The target is a putative alkylmercury lyase from Spirochaetota, possibly a single domain of it.

Target sequence: MGTMNITFLYFNGCPNSEPTLENLKTALAELNFDADLSIIEVKDPQQAASLGFLGSPSILVEGRDLETGRPPAGSAFSCRIYEIEGRRTGRLPKDYIKARLQSLAQTLG

Starting antibody Fv, numbered sequentially along each chain: VH: QVQLQQSGAELVKPGASVKLSCKASGYTLTLDYIYWVKQRPGQGLEWIGEIQKSNGDTNFNEKFKSKATLTVDKSSSTAYMQLSSLTSEDSAVYYCTRRNDDGYWGQGTLVTVSA VL: DIQMTQSPASLSVSVGETVTITCRASENISNTLAWYQQKQGKSPQLLVYAAELLEDGVPSRFSGSGSGTQYSLKINSLQSEDFGSYYCQHMGGPPWTFGGGTKLEIK

Structure prediction before any mutation:
């Protein structure tokens, strides 16, 4: 598999963006993935619509949302709440990101 | 740990200008905005505006657009707010804050405008 | 600009009581609401973000709820350290306006 294109999307004022970004970077390092990481601030609802931004933060892997595994459907200029192991959270844990990256890498391979 | 250290209290005359500082220390974050907030005595909080430290980009509450000027000195990691044409309505505590993962606020700077 | 209407402006309550504070946004802010606590003479402190998520270290007696334009902060079994002022703030896009505040006083 060649270099994996990863996009990190967030809006200003989201308190979980930096922790999630650090978890993503750590996950990529632990997996030894060759990745091209783009970090994009979403500044308004119009930009959110054009980017398929599902809320802050979001991670796209080769254009597919990390959580859903599919290209984004719809958009929101809002905080994103994830449901992970029955718990609601705004921050993606490192091990969740690792598992999702591995799963998507297999599907895209 | 993140710290935002603000400059000391100011006593100024109407019509003058004042420049407040907010020095950030103890972090190396890639997402970095400094917000400024006004609080008059016994009153609520008003968001003034923000500056992105990495590139100097700003956004303002329209109410404060002609009152406040925001700048940053990247080498010292210090954000500045200049308030111009001061009136008694500008007497307040001014906070800087870093609205991100830790919600940390500076200690506030009291500005008193008195003839 | 999005306006935030916060109520009540003040409350006088006893330790152990349950308190609810509300904020209404002038337009849909899609859960981009934060709640702050400010104790006398201190800077504000973040309690809740994304309408319902507690900041680390905030006691579980605090809870946030709401969606669209209507939001609430609830304090169960009020403690003596909970007295002070409370503010909502939206994050739906600049300007990031605050509600007018609620002063919570001991009865």
């Amino acid at each position: 598999m060649g270099t994996m294109n990863i996009t990190f999307l967030y809006f200003n004022g989201c308190p979980n963006s930096e922790p999630t970004l650090e978890n993503l970077k750590t996950a990529l390092a632990e997996l030894n993935f060759d990745a091209d990481l783009s970090i994009i601030e979403v500044k308004d609802p119009q930009q959110a619509a054009s980017l398929g931004f599902l809320g802050s933060p979001s991670i796209l892997v080769e254009g597919r949302d990390l959580e859903t595994g599919r290209p984004p459907a719809g958009s929101a200029f809002s905080c994103r709440i994830y449901e992970i192991e029955g718990r609601r959270t705004g921050r993606l844990p490192k091990d969740y990101i690792k598992a999702r990256l591995q799963s998507l890498a297999q599907t895209l391979g | 740990q993140v710290q935002l250290q603000q400059s000391g209290a100011e006593l100024v005359k109407p019509g003058a200008s004042v420049k407040l500082s907010c020095k950030a220390s103890g972090y190396t974050l890639t997402l970095d905005y400094i917000y400024w907030v006004k609080q008059r005595p016994g009153q609520g909080l008003e968001w003034i505006g923000e500056i992105q430290k990495s590139n100097g980009d700003t956004n303002f509450n329209e109410k404060f657009k002609s009152k406040a000027t925001l700048t940053v000195d990247k080498s010292s990691s210090t954000a500045y707010m200049q308030l111009s044409s001061l009136t008694s309505e500008d007497s307040a505590v001014y906070y800087c804050t870093r609205r991100n993962d830790d919600g940390y606020w500076g200690q506030g700077t009291l500005v008193t405008v008195s003839a | 600009d999005i306006q935030m209407t916060q109520s009540p402006a003040s409350l006088s309550v006893s330790v152990g009581e349950t308190v609810t504070i509300t904020c209404r946004a002038s337009e849909n802010i899609s859960n981009t609401l934060a709640w702050y606590q400010q104790k006398q003479g201190k800077s504000p402190q973040l309690l809740v973000y994304a309408a319902e998520l507690l900041e680390d270290g905030v006691p579980s007696r605090f809870s946030g709820s709401g969606s669209g334009t209507q939001y609430s902060l609830k304090i169960n079994s009020l403690q003596s350290e909970d007295f002070g002022s409370y503010y909502c703030q939206h994050m739906g896009g600049p300007p990031w306006t605050f509600g007018g505040g609620t002063k919570l006083e001991i009865k």

All structures and binding outcomes here are computed, and none comes from a measurement.

## Step 1: VH Leu29 and Tyr33

VH leucine 29 goes to serine and VH tyrosine 33 to threonine. The leucine packs on the target's Glu18, while the tyrosine lies against its Asn12 and Glu41, hydrogen bonding to the latter. The pair is predicted to bind worse and is dropped. No reliable pose emerges, and the swaps' effects cannot be separated.

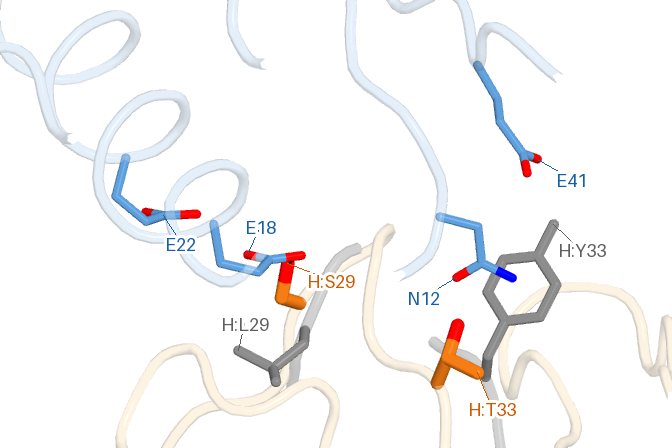
VH Leu29 to serine and Tyr33 to threonine near target Asn12, Glu18, Glu22 and Glu41, with old side chains gray, new ones orange and target residues blue. Throughout, dashed lines are the polar contacts of just the one model drawn; the discussion ignores those that don't recur across predictions.

## Step 2: VL Asn31

VL asparagine 31, which grazes the target's Ser78, Cys79 and Ile81, becomes glutamine. The modelled interaction gets weaker, so asparagine stays. The longer amide may fit poorly against this loop, but the pose is too uncertain to tell.

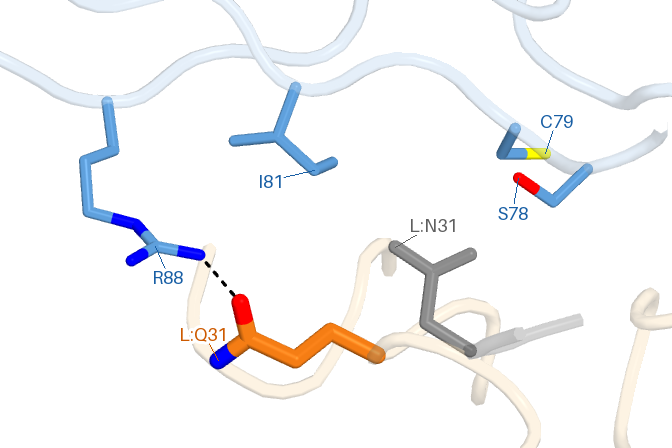
VL Asn31 to glutamine, with target Ser78, Cys79, Ile81 and Arg88.

## Step 3: VH Leu31

The swap is VH leucine 31 to isoleucine, at a position with no consistent target contact. Predicted binding improves, making this the best design so far. Isoleucine packs on the target's Tyr10 and Leu21, and its backbone hydrogen bonds to Glu18. Next door, VH Thr30 gains contacts with target Leu21 and Lys25. Branching closer to the backbone probably helps seat this loop against the hydrophobic patch.

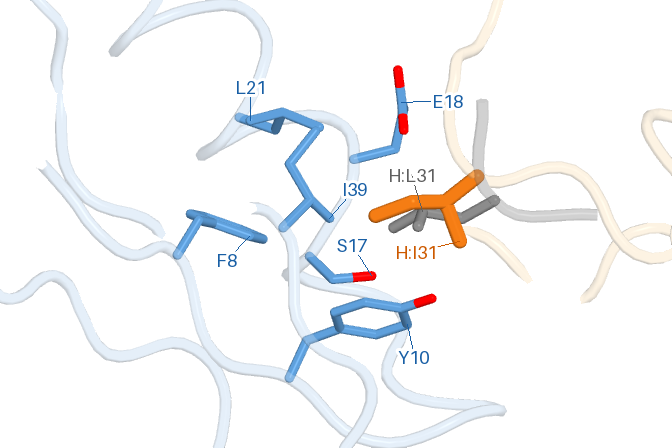
VH Leu31 to isoleucine, with target Phe8, Tyr10, Ser17, Glu18, Leu21 and Ile39.

## Step 4: VH Leu29

VH leucine 29 to serine is now tried alone, with the leucine still resting on the target's Glu18. The modelled interaction gets much stronger, and serine is kept. It packs on the same glutamate, so the new contacts lie elsewhere: VH Ile31 reaches target Ser17, and VH Asn100 hydrogen bonds to target Asn12 and the backbone of Cys14. The effect may be indirect, a small resettling of the loops in this particular design.

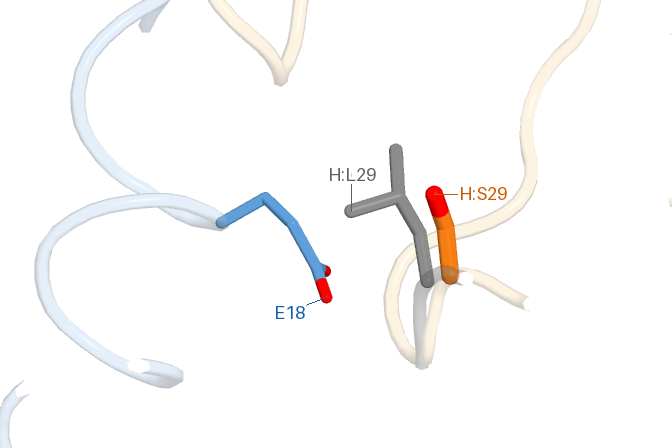
VH Leu29 to serine, with target Glu18.

## Step 5: VH Asn100

VH asparagine 100 changes to histidine. The asparagine hydrogen bonds to the target's Asn12 and to the backbone at Gly13, Cys14 and Glu18. This variant is predicted to bind much worse and is discarded. Histidine only brushes target Pro15, Glu18 and Pro19. Its ring probably cannot reproduce the bonding geometry of the compact amide.

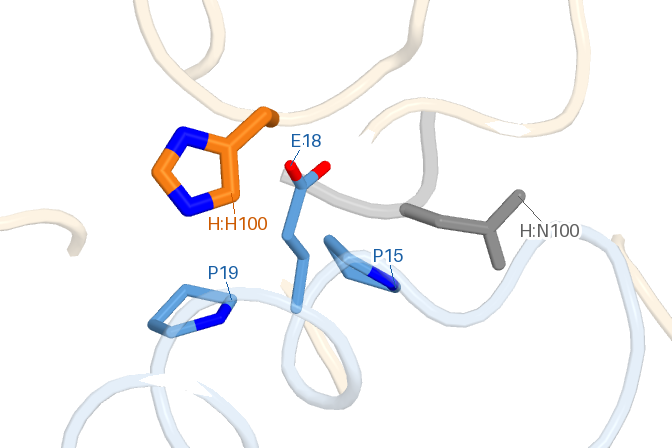
VH Asn100 to histidine near target Pro15, Glu18 and Pro19, with the old binder laid onto the new pose.

## Step 6: VH Ile31 and Tyr35

VH isoleucine 31 becomes phenylalanine and VH tyrosine 35 becomes arginine. The isoleucine sits on the target's Tyr10, Ser17 and Leu21, and the tyrosine hydrogen bonds to its Asn12. Predicted binding falls sharply, so neither is kept.

Phenylalanine extends to target Phe8, arginine bonds to the Asn12 backbone, and salt bridges appear elsewhere. However, VH residues 30 and 31 lose their hydrogen bonds to the target's helix. The larger ring may displace the loop, though either swap could be responsible.

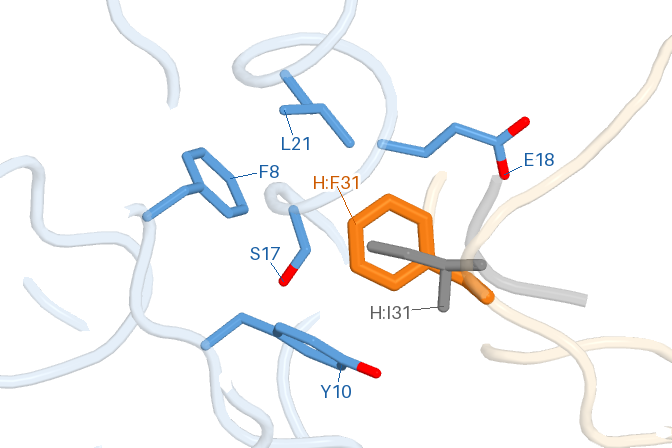
VH Ile31 to phenylalanine, with target Phe8, Tyr10, Ser17, Glu18 and Leu21.

## Step 7: VH Asp102 and VL Gly92

This step pairs VH aspartate 102 to glycine with VL glycine 92 to tyrosine. The aspartate forms a salt bridge with the target's Arg91 and a backbone hydrogen bond with its Pro15, while VL Gly92 just skims target Phe11 and Phe77. The result is predicted to bind better and becomes the best design so far.

VH Gly102 gives up the salt bridge but keeps the backbone bond, and VL Tyr92 packs on target Pro45 and Phe77. Covering those nonpolar side chains is a plausible benefit, though the credit belongs to the pair.

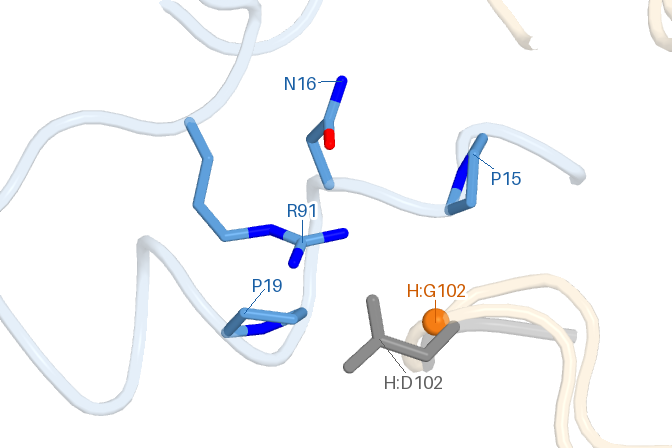
VH Asp102 to glycine, with target Pro15, Asn16, Pro19 and Arg91.

## Step 8: VH Tyr33

VH tyrosine 33, which packs on the target's Asn12 and Glu41 and hydrogen bonds to the glutamate, is swapped for serine. The modelled interaction gets far weaker, and tyrosine stays. Serine hardly reaches Asn12, and a new bond from VH Gln52 to Glu41 does not make up for it. The ring likely supplies both a packing surface and the reach its hydroxyl needs.

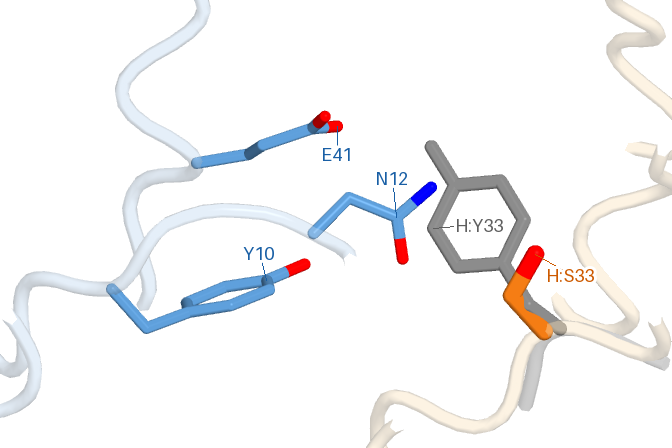
VH Tyr33 to serine, with target Tyr10, Asn12 and Glu41.

## Step 9: VL Thr32

VL threonine 32 goes to serine where it nestles against the target's Phe11, Ser78 and Cys79. Binding is predicted to be much worse, so the swap is dropped. Serine makes only glancing contacts, and the VH hydrogen bonds around target Asn12 rearrange. Threonine's methyl group seems to fill a small space that matters.

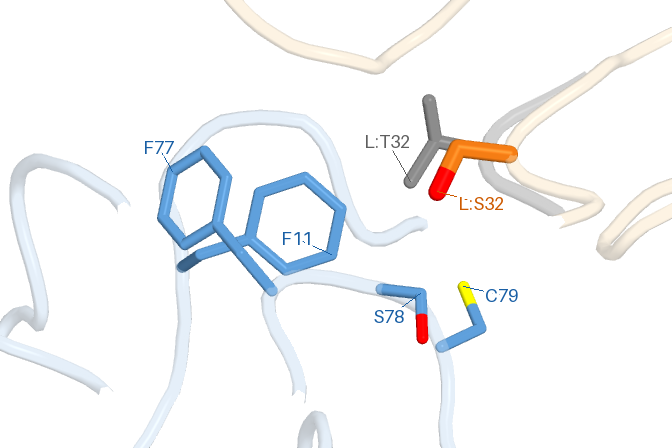
VL Thr32 to serine, with target Phe11, Phe77, Ser78 and Cys79.

## Step 10: VH Tyr35

Next comes VH tyrosine 35 to valine. The tyrosine packs on the target's Asn12 and hydrogen bonds to it and to the Gly13 backbone. The modelled interaction weakens, and the tyrosine is retained. Valine makes no lasting contact, and VH Asn100 loses its bonds to target Gly13 and Cys14. A short nonpolar side chain probably cannot support this polar network.

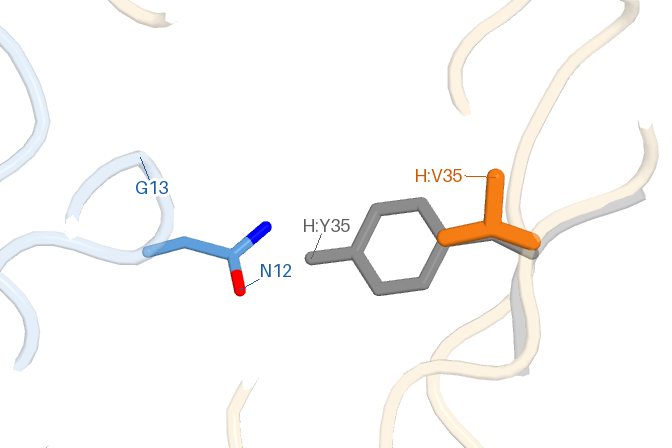
VH Tyr35 to valine, with target Asn12 and Gly13.

## Step 11: VH Ile31

VH isoleucine 31, lying on the target's Tyr10, Ser17 and Leu21, changes to histidine. The variant is predicted to bind far worse and is set aside. Histidine packs only on target Glu18, and VH Thr30 loses its hold on Leu21 and Lys25. A polar ring seems a poor match for a patch that favors isoleucine even over leucine.

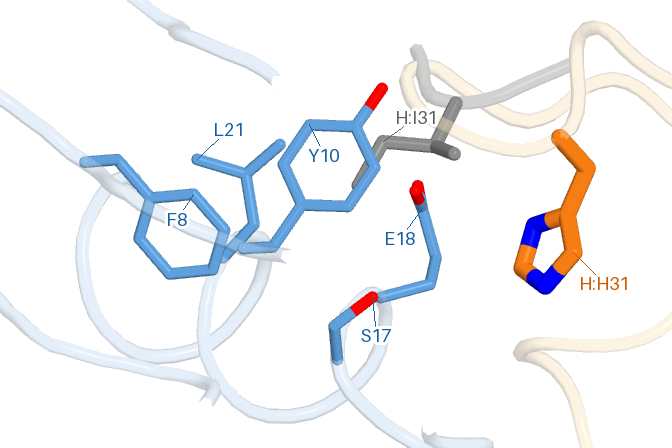
VH Ile31 to histidine, with target Phe8, Tyr10, Ser17, Glu18 and Leu21.

## Step 12: VH Tyr35 and VL Leu53

VH tyrosine 35 becomes methionine and VL leucine 53 becomes phenylalanine. The tyrosine bonds to the target's Asn12 and Gly13, and the leucine packs on its Ile81, Arg88 and Thr89. Together they make the modelled interaction much weaker, and both are dropped. Methionine lacks the hydroxyl and phenylalanine may crowd its site, but with no dependable pose the cause stays open.

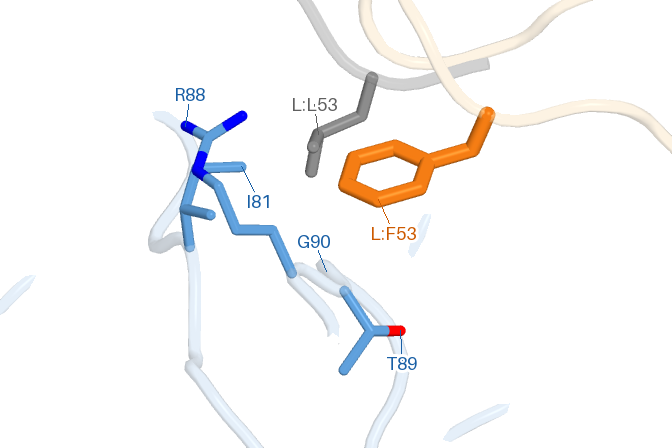
VL Leu53 to phenylalanine, with target Ile81, Arg88, Thr89 and Gly90.

## Step 13: VL Tyr92

VL tyrosine 92, resting on the target's Pro45 and Phe77, is swapped for phenylalanine. Predicted binding is about the same, and tyrosine stays. Phenylalanine keeps both contacts, suggesting that the hydroxyl adds little.

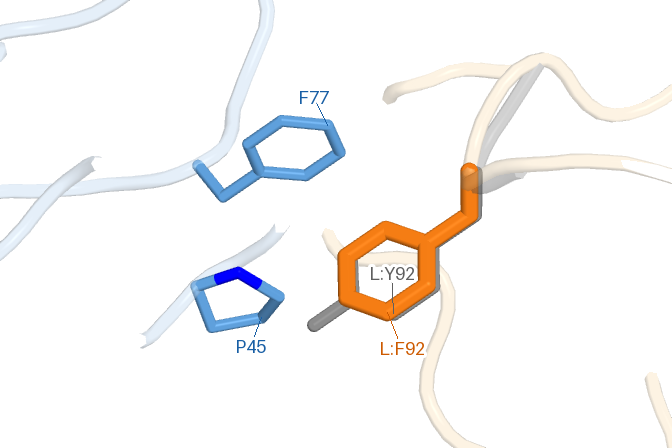
VL Tyr92 to phenylalanine, with target Pro45 and Phe77.

## Step 14: VH Ser29

VH serine 29, against the target's Glu18, returns to leucine. The modelled interaction is essentially unchanged, so serine remains. Leucine packs on Glu18 too. The large gain in step 4 may therefore have depended on the design as it stood before step 7, though the contacts do not show why.

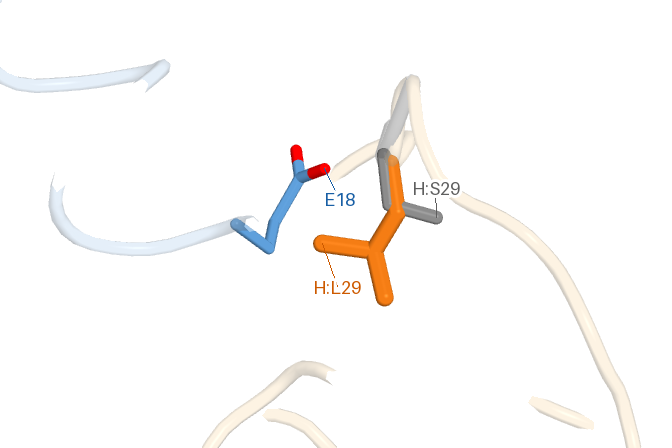
VH Ser29 to leucine, with target Glu18.

## Step 15: VL Leu53

VL leucine 53 goes to aspartate at its contact with the target's Ile81, Arg88 and Thr89. This is predicted to bind much worse, and leucine is kept. No trustworthy pose results. Aspartate might seem a natural partner for Arg88, but VL Glu52 already pairs with it, and trading nonpolar packing for a second negative charge is probably costly.

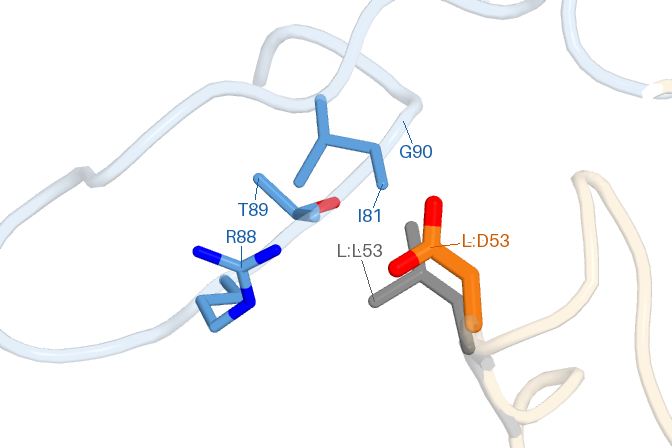
VL Leu53 to aspartate near target Ile81, Arg88, Thr89 and Gly90, with the variant laid onto the earlier design's pose.

## Step 16: VH Gly102 and VL Thr32

VH glycine 102 to leucine comes with VL threonine 32 to isoleucine. The glycine bonds to the target's Pro15 backbone, and the threonine packs on its Phe11, Ser78 and Cys79. The modelled interaction gets far weaker, and neither swap is carried forward. Yet both positions keep their contacts, with leucine adding target Pro19 and isoleucine adding Phe77. Crowding is possible, but the contacts do not explain the loss.

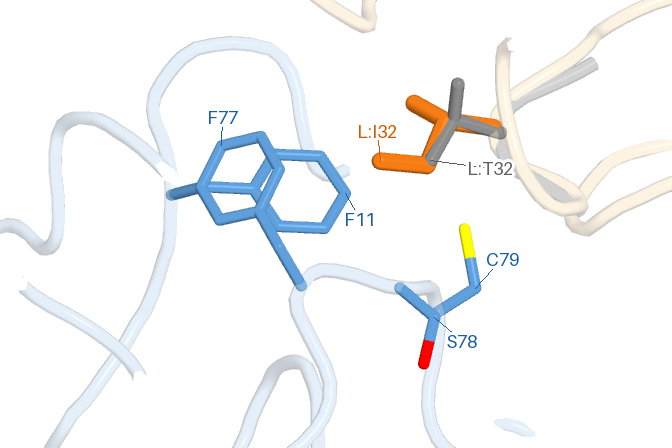
VL Thr32 to isoleucine, with target Phe11, Phe77, Ser78 and Cys79.

## Step 17: VL Tyr92

VL tyrosine 92, whose ring covers the target's Pro45 and Phe77, changes to valine. The design is predicted to bind worse, so tyrosine stays. Valine loses Pro45 and only grazes Phe77. Since phenylalanine is tolerated, the ring's reach and broad surface are probably what count.

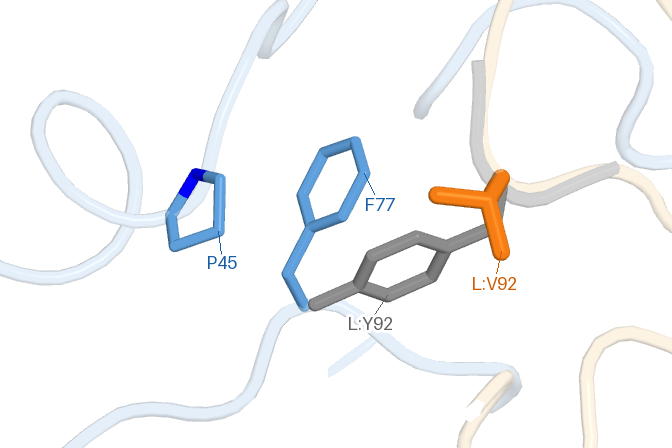
VL Tyr92 to valine, with target Pro45 and Phe77.

## Step 18: VH Gly102

VH glycine 102, with its backbone bond to the target's Pro15, becomes alanine. Predicted binding hardly moves, and glycine is retained. The backbone bond survives, so a methyl group appears to fit. VH Asn100 loses its bonds to target Asn12, Gly13 and Cys14 at no clear cost, a caution against reading too much into individual modelled hydrogen bonds.

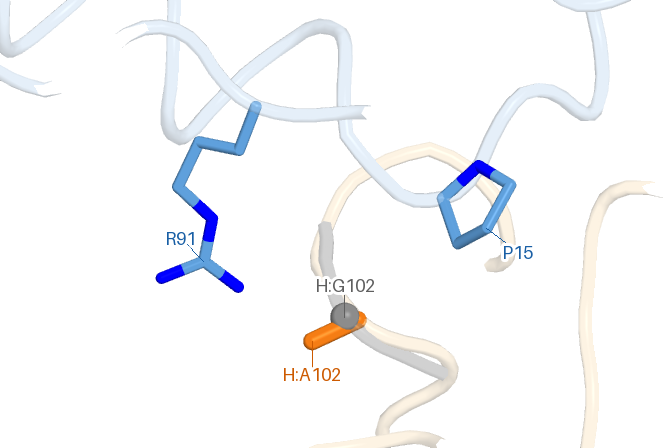
VH Gly102 to alanine, with target Pro15 and Arg91.

## What this target wants from a binder

The best design overall comes from step 7 and is predicted to bind far better than the start, with a confidently modelled interface. It carries VH Ser29, Ile31 and Gly102, plus VL Tyr92.

Final sequence: VH: QVQLQQSGAELVKPGASVKLSCKASGYTSTIDYIYWVKQRPGQGLEWIGEIQKSNGDTNFNEKFKSKATLTVDKSSSTAYMQLSSLTSEDSAVYYCTRRNDGGYWGQGTLVTVSA VL: DIQMTQSPASLSVSVGETVTITCRASENISNTLAWYQQKQGKSPQLLVYAAELLEDGVPSRFSGSGSGTQYSLKINSLQSEDFGSYYCQHMYGPPWTFGGGTKLEIK

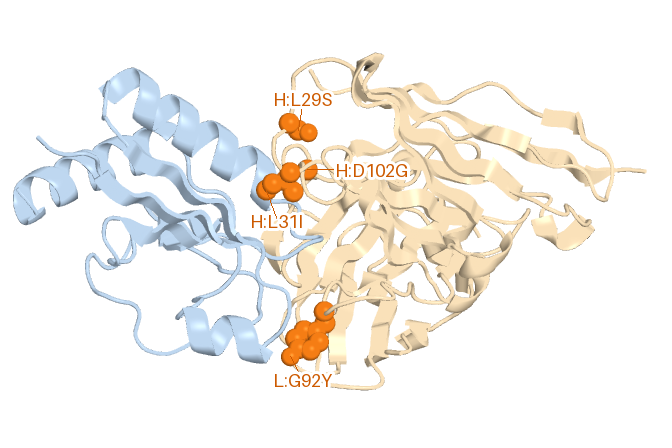
The final complex, with the target pale blue, the binder pale orange and side chains that differ from the start as orange spheres.

Around the target's Asn12 loop and Glu41, the predictions favor precisely placed polar groups: tyrosines at VH 33 and 35, and asparagine at VH 100. The neighboring patch of target Tyr10 and Leu21 prefers isoleucine at VH 31.

On the VL side, they favor threonine 32 against the target's Phe11, Ser78 and Cys79, leucine 53 against its Ile81, Arg88 and Thr89, and an aromatic ring at 92 over its Pro45 and Phe77. VL 31 does better as asparagine than glutamine. There is some freedom at VH 29 (serine or leucine in the final design) and VH 102 (glycine or alanine).

The predictions argue against shrinking the tyrosines or VL Thr32, placing histidine at VH 31 or 100, and putting a negative charge at VL 53. Extra bulk also calls for caution, since larger side chains can touch more of this target while the design is predicted to bind worse.